Target, a bacterial DUF1653 domain-containing protein (possibly a single domain of it): MTEPTPAPATPPAPPEPGIYRHFKGALYEVVGTGRHSETEEPLVFYRKLYDDYSFWVRPLADFVAHVTRGEHDGPRFTRLH

Starting nanobody: QVQLVESGGGLAKPGGSLRLSCVATGTVSSSDIMGWYRQAPGKDRELVAEIAGLGITDYADSVKGRFTISRDDAKNAVYLQMSDLKSEDTAVYYCNIHRFTESRGTLSSEEYWGQGTRVTVSS

Folding the sequences together gives this model.
Amino acid sequence: MTEPTPAPATPPAPPEPGIYRHFKGALYEVVGTGRHSETEEPLVFYRKLYDDYSFWVRPLADFVAHVTRGEHDGPRFTRLH
Amino acid sequence: QVQLVESGGGLAKPGGSLRLSCVATGTVSSSDIMGWYRQAPGKDRELVAEIAGLGITDYADSVKGRFTISRDDAKNAVYLQMSDLKSEDTAVYYCNIHRFTESRGTLSSEEYWGQGTRVTVSS
């Protein structure tokens, strides 16, 4: 008799494309999500809306994380629209 | 190195309008966030509106539909058009520039503040 296997954790929902504010105040445009070709780690693709406007990638789990930093206790990124 | 000068404050009646202006001197980029904050007596300073590069805006809920922020990068200026003024809008209004840069994954920022312009809304 095998033990029941725990159900896998539900992965976080991908963030909707749109304009996001980092908890430090900087703005970003999320353009979509994808997976790292070698590790299959889910990633969020976004554009900085400051300095050089470059495109960047961050792990999905990190993008949607709750953070506690200084006086901030809440989402790392908040969708504005 | 960046100096901000606000103007356009004053006395208004409820339902009235005012237009705040802020002109920056020094190096300002179109990618800097420009904004207006306000502080009423005995309250914390709060964001009223901000405008980023590419025309992206954000407003406090209390002013949505009544206030409009705009910028003129050729003049290094940011404006706040205030309409349908209420007594709750009485405060000192501060212009702000918030500059973000990222290098080697480190996000840093600089803020610049004006001296403030007083807005009083009373009957």

The site comprises strand residues of the target, including Ile19, Arg21 and Gly25 to Leu27, and loop residues, including Lys24, Leu49 to Asp51 and Tyr53. The binder meets it with all three complementarity-determining regions (CDRs). Numbering is sequential along each chain. All structures and effects on binding are computed, not measured. Each step is compared with the parent, the best design so far.

## Step 1: I33Q

Given I33Q, the model expects improved binding. In CDR1, Ile33 only packs against target Leu27. Gln33 keeps that contact and hydrogen-bonds to the backbone of target Gly25 and Leu27, suggesting that an amide suits this strand's available polar groups. Binder Glu50 and Ala52 also settle against Leu27. The swap is carried forward.

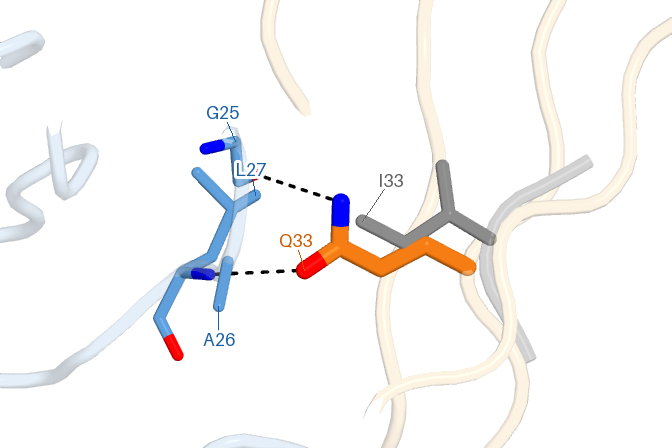
I33Q beside target Gly25, Ala26 and Leu27, with the old side chain gray, the new one orange and the target blue. Each close-up shows one of several predicted models, with close polar atoms joined by dashes; the description keeps to bonds found in a majority of the models.

## Step 2: S31R+A52Q+L54F

Predicted binding after S31R+A52Q+L54F is sharply reduced. In the parent, Ser31 of CDR1 nestles against target Tyr50, Asp51 and Tyr53, while Ala52 and Leu54 of CDR2 touch target Leu27 and Tyr53, respectively. All the replacements are larger, so crowding is plausible, but the model cannot place the variant reliably. The parent stays.

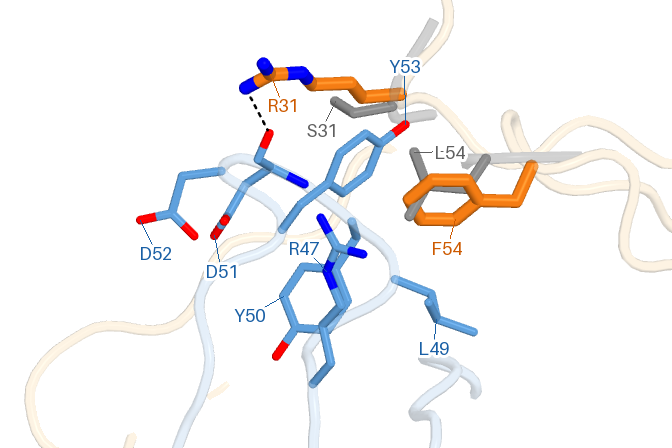
S31R and L54F near target Arg47 and Leu49 to Tyr53.

## Step 3: S31N+F100M

Where S31N+F100M is made, computed affinity falls steeply. The swaps remove the Ser31 hydroxyl that bonds to the target Asp51 backbone, and the CDR3 ring that lies against target Lys24 to Ala26 and Tyr50. No dependable complex emerges to show which loss matters, and both swaps are dropped.

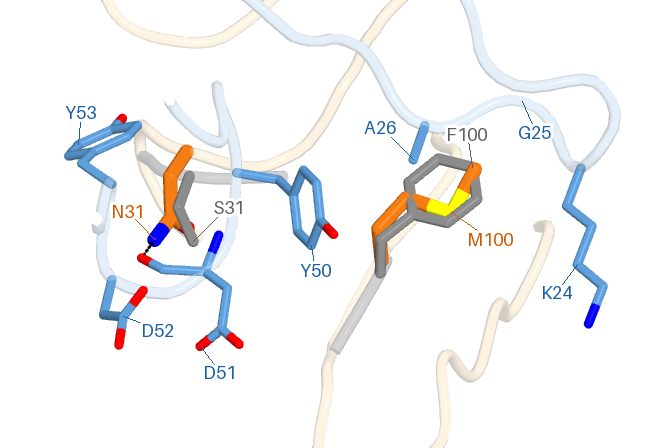
S31N and F100M near target Lys24 to Ala26 and Tyr50 to Tyr53.

## Step 4: E102K

Given E102K, the model expects essentially unaltered binding. In CDR3, Glu102 hydrogen-bonds to target Tyr50. Lysine instead packs against target Lys48, Tyr50 and Trp56, keeping the backbone bond to Asp51 but bringing positive charge near target Arg58. These gains and costs may cancel. The parent stays.

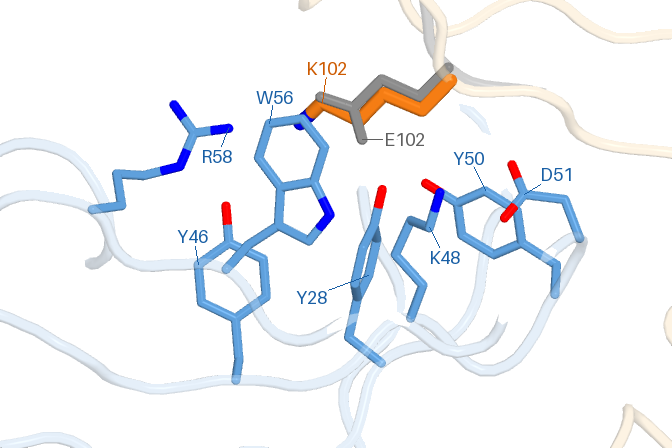
E102K among target Lys48, Tyr50, Asp51, Trp56 and Arg58.

## Step 5: G53S

Binding after G53S is predicted to weaken. Gly53 in CDR2 makes a backbone-to-backbone hydrogen bond with target Leu49. Serine bonds to that backbone too and touches target Tyr53, but binder Glu50 and Ala52 lose contact with target Leu27. Even a small side chain may displace this loop, so glycine stays.

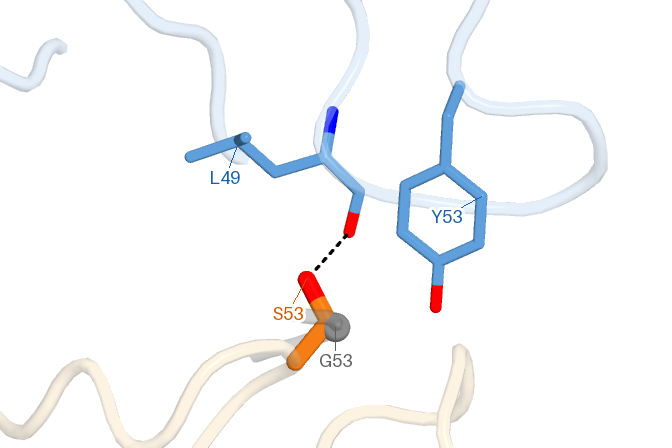
G53S beside target Leu49 and Tyr53.

## Step 6: I56V

Where I56V is made, predicted affinity climbs. Both side chains pack from CDR2 against target Ile19 and Leu49, so the contacts do not explain the gain. The shorter valine may simply fit this hydrophobic patch more easily. It joins the parent.

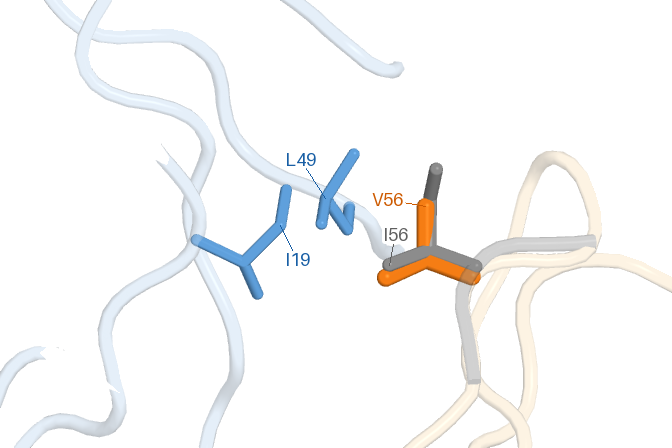
I56V against target Ile19 and Leu49.

## Step 7: F100S

Given F100S, the model expects diminished binding. Serine retains contact with target Tyr50 but cannot cover Lys24, Gly25 and Ala26 as the ring does. Binder His98 picks up contacts with Lys24 and Gly25, while Gln33 loses its bond to target Leu27. A broad nonpolar side chain appears useful here, and Phe100 stays.

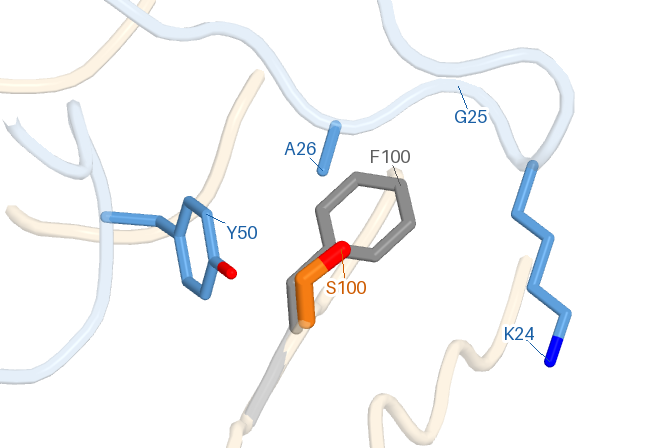
F100S beside target Lys24 to Ala26 and Tyr50.

## Step 8: D58N+E102K

Predicted binding after D58N+E102K is improved. In CDR2, Asn58 gives up the aspartate's salt bridge to target Arg21 but still packs against Leu80. Lys102 behaves as in step 4, and binder Gln33 gains contact with target Ala26. The neutral result for E102K alone points toward D58N or the combination, although the parent has since changed. Both are carried forward.

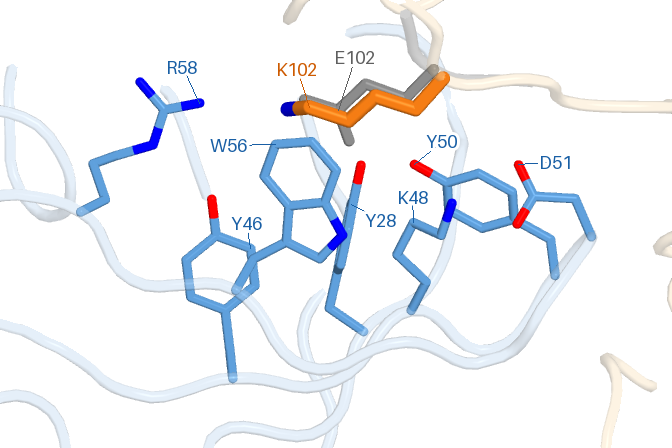
E102K, from the paired swap, among target Lys48, Tyr50, Asp51, Trp56 and Arg58.

## Step 9: S108T

Where S108T is made, computed affinity is preserved. Neither residue makes lasting contact with the target from this CDR3 position. Neighboring Leu107 loses its backbone bond to target Lys24 at no evident cost. The parent stays.

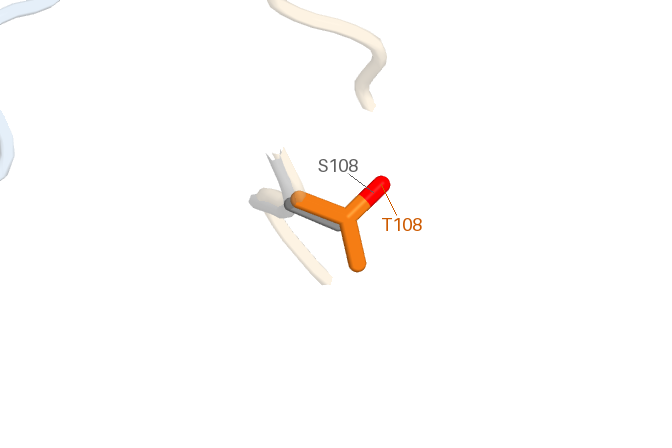
S108T, with no target residue close enough to draw.

## Step 10: M34K+H98A+T106P

Given M34K+H98A+T106P, the model expects improved binding. Position 34 in CDR1 has no stable target contact before or after. In CDR3, Ala98 loses the histidine's faint contact with target Lys24, and Pro106 gains one. Binder Lys102 adds a backbone bond to target Lys48 and no longer lies close to target Arg58. The effect may be indirect, through loop shape, and no single swap can be credited. All three are kept.

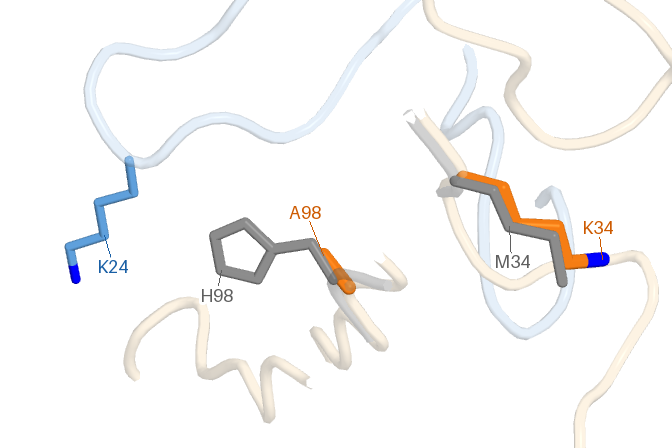
H98A and M34K, with target Lys24.

## Step 11: L107I

Predicted binding after L107I is about unchanged. Leu107 in CDR3 packs against target His22, Lys24, Ala26 and Tyr50, with a backbone bond to Lys24. Isoleucine touches only His22 and Tyr28, suggesting that hydrophobic bulk matters more here than exact contacts. The parent stays.

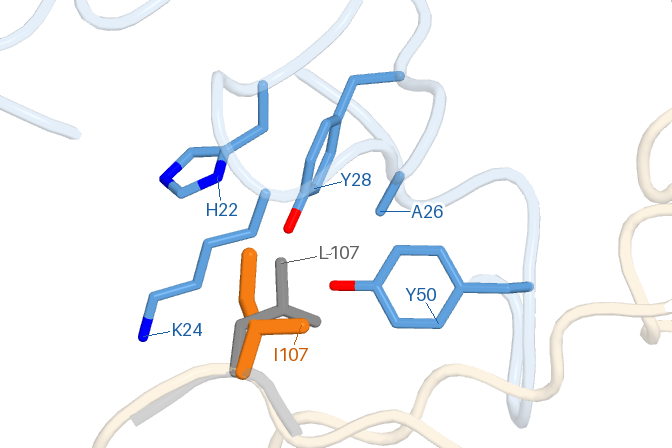
L107I among target His22, Lys24, Ala26, Tyr28 and Tyr50.

## Step 12: Q33N+K102E

Where Q33N+K102E is made, predicted affinity slips. The shorter Asn33 loses the bonds to the target strand and only grazes Leu27. Glu102 regains its hydrogen bond to target Tyr50 but stops packing against Lys48 and Trp56. Steps 1 and 4 make position 33 the likelier cause, without isolating it. Neither swap is kept.

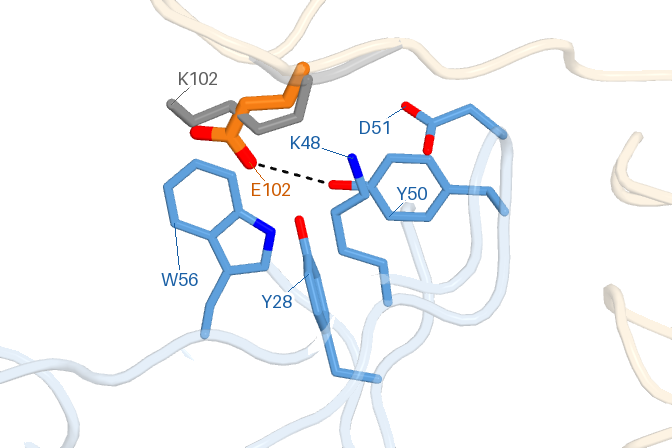
K102E near target Lys48, Tyr50, Asp51 and Trp56.

## Step 13: N58T+P106H+L107D

Given N58T+P106H+L107D, the model expects diminished binding. Thr58 still packs against target Leu80, while His106 makes no lasting contact. Asp107 loses the leucine's packing and merely brushes target Lys24. A short, charged side chain probably suits this partly aromatic surface poorly, though the other swaps may contribute. The parent stays.

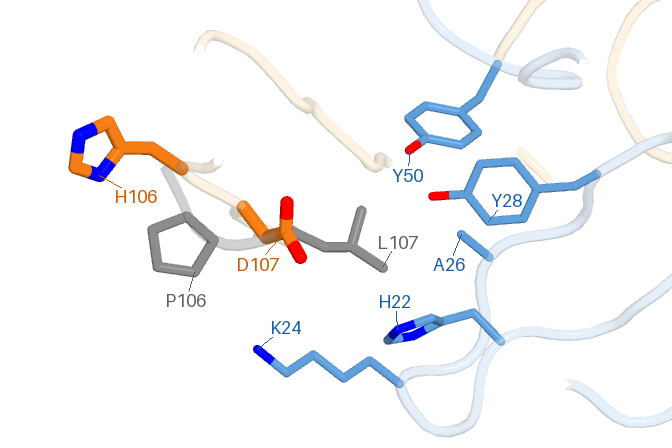
L107D and P106H near target His22, Lys24, Ala26, Tyr28 and Tyr50.

## Step 14: L54V+T101N

Predicted binding after L54V+T101N is greatly reduced. Val54 keeps contact with target Tyr53 but trades Arg47 for Leu49, and binder Ser31 loses its packing against target Tyr50. Position 101 in CDR3 only skims target Tyr50 and Asp51 either way. Leucine's reach may matter, but these shifts hardly explain so large a loss. Both swaps are dropped.

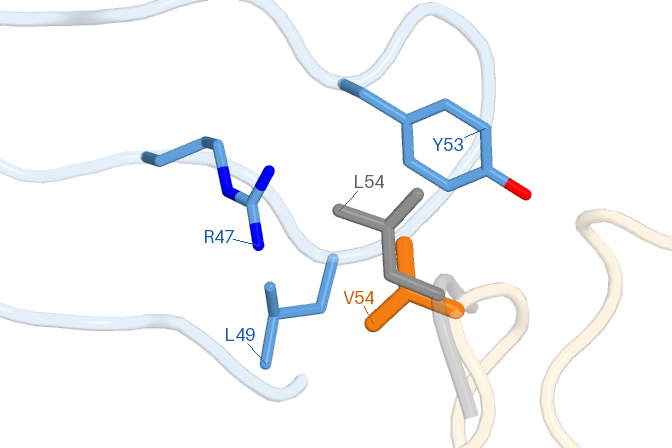
L54V near target Arg47, Leu49 and Tyr53.

## Step 15: E50R+G53S+N58S

Where E50R+G53S+N58S is made, computed affinity drops sharply. In CDR2, Arg50 replaces a salt bridge to target Arg21 with a like-charge encounter and loses packing against Leu27. Ser58 has only marginal contact with target Arg21 and Leu80, and Ser53 repeats a swap already unfavorable alone. Repulsion probably adds to the loss. The parent stays.

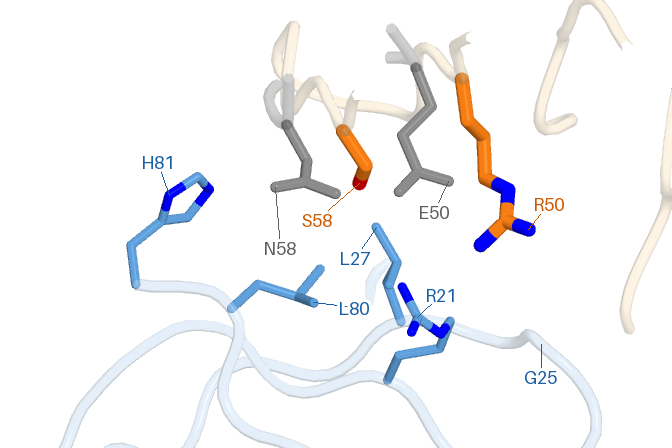
E50R and N58S near target Arg21, Leu27, Leu80 and His81.

## Step 16: S30T+L54D

Given S30T+L54D, the model expects much weaker binding. In the parent, Ser30 of CDR1 only grazes target Tyr53, whereas Leu54 packs against target Arg47 and Tyr53. Losing that nonpolar packing is a plausible cause, but the variant's placement is too uncertain to tell. Neither swap is kept.

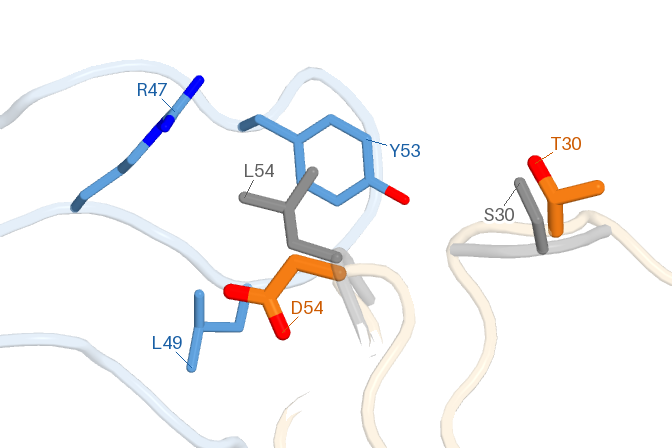
L54D and S30T near target Arg47, Leu49 and Tyr53, with the variant laid onto the parent's pose.

## Step 17: N58Y+A98H+K102G

Predicted binding after N58Y+A98H+K102G is reduced. Tyr58 keeps contact with target Leu80, and His98 again brushes Lys24. Gly102 retains the backbone bonds to target Lys48 and Asp51 but has no side chain to pack, and binder Leu107 loses contact with target Ala26 and Tyr50. A looser CDR3 may be responsible, though no swap is isolated. The parent stays.

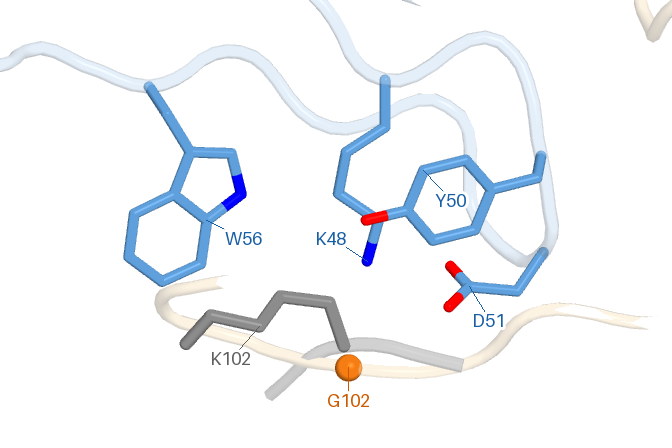
K102G near target Lys48, Tyr50, Asp51 and Trp56.

## The best design

The best design is that of step 10, carrying I33Q+M34K+I56V+D58N+H98A+E102K+T106P. Its predicted binding is far better than the starting nanobody's, and its interface is modelled with confidence.

Final sequence: QVQLVESGGGLAKPGGSLRLSCVATGTVSSSDQKGWYRQAPGKDRELVAEIAGLGVTNYADSVKGRFTISRDDAKNAVYLQMSDLKSEDTAVYYCNIARFTKSRGPLSSEEYWGQGTRVTVSS

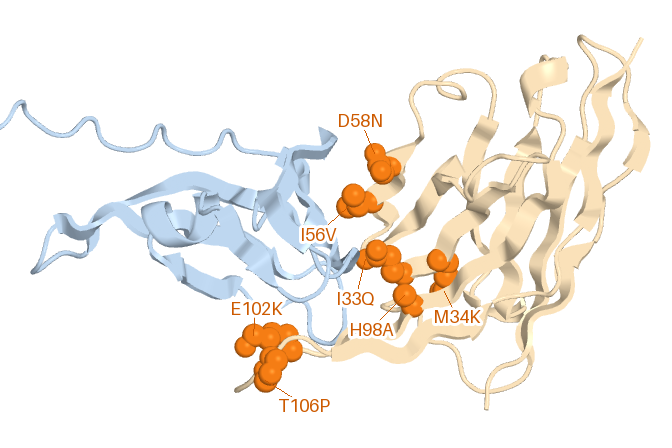
The final complex, with the target pale blue, the binder pale orange and side chains that differ from the start as orange spheres.

## What the target wants

In CDR1, the predictions favor a small Ser31 against the target's Tyr50 to Tyr53 loop, and a Gln33 long enough to hydrogen-bond to the backbone of target Gly25 and Leu27.

In CDR2, they favor acidic Glu50 opposite target Arg21, glycine at 53, Leu54 against target Arg47 and Tyr53, and compact, hydrophobic Val56 on target Ile19 and Leu49. Position 58 rests on target Leu80 and need not be charged.

In CDR3, they favor aromatic Phe100 over target Gly25, Ala26 and Tyr50, and leucine or isoleucine at 107. Position 102 bonds through its backbone, and on its own lysine fares about as well as glutamate.

Serine at binder position 53 or 100 weakens predicted binding by itself. Larger residues at 31, replacements for Leu54, a shorter amide at 33, positive charge at 50 and aspartate at 107 also appear worth avoiding, though each is tested only alongside other swaps.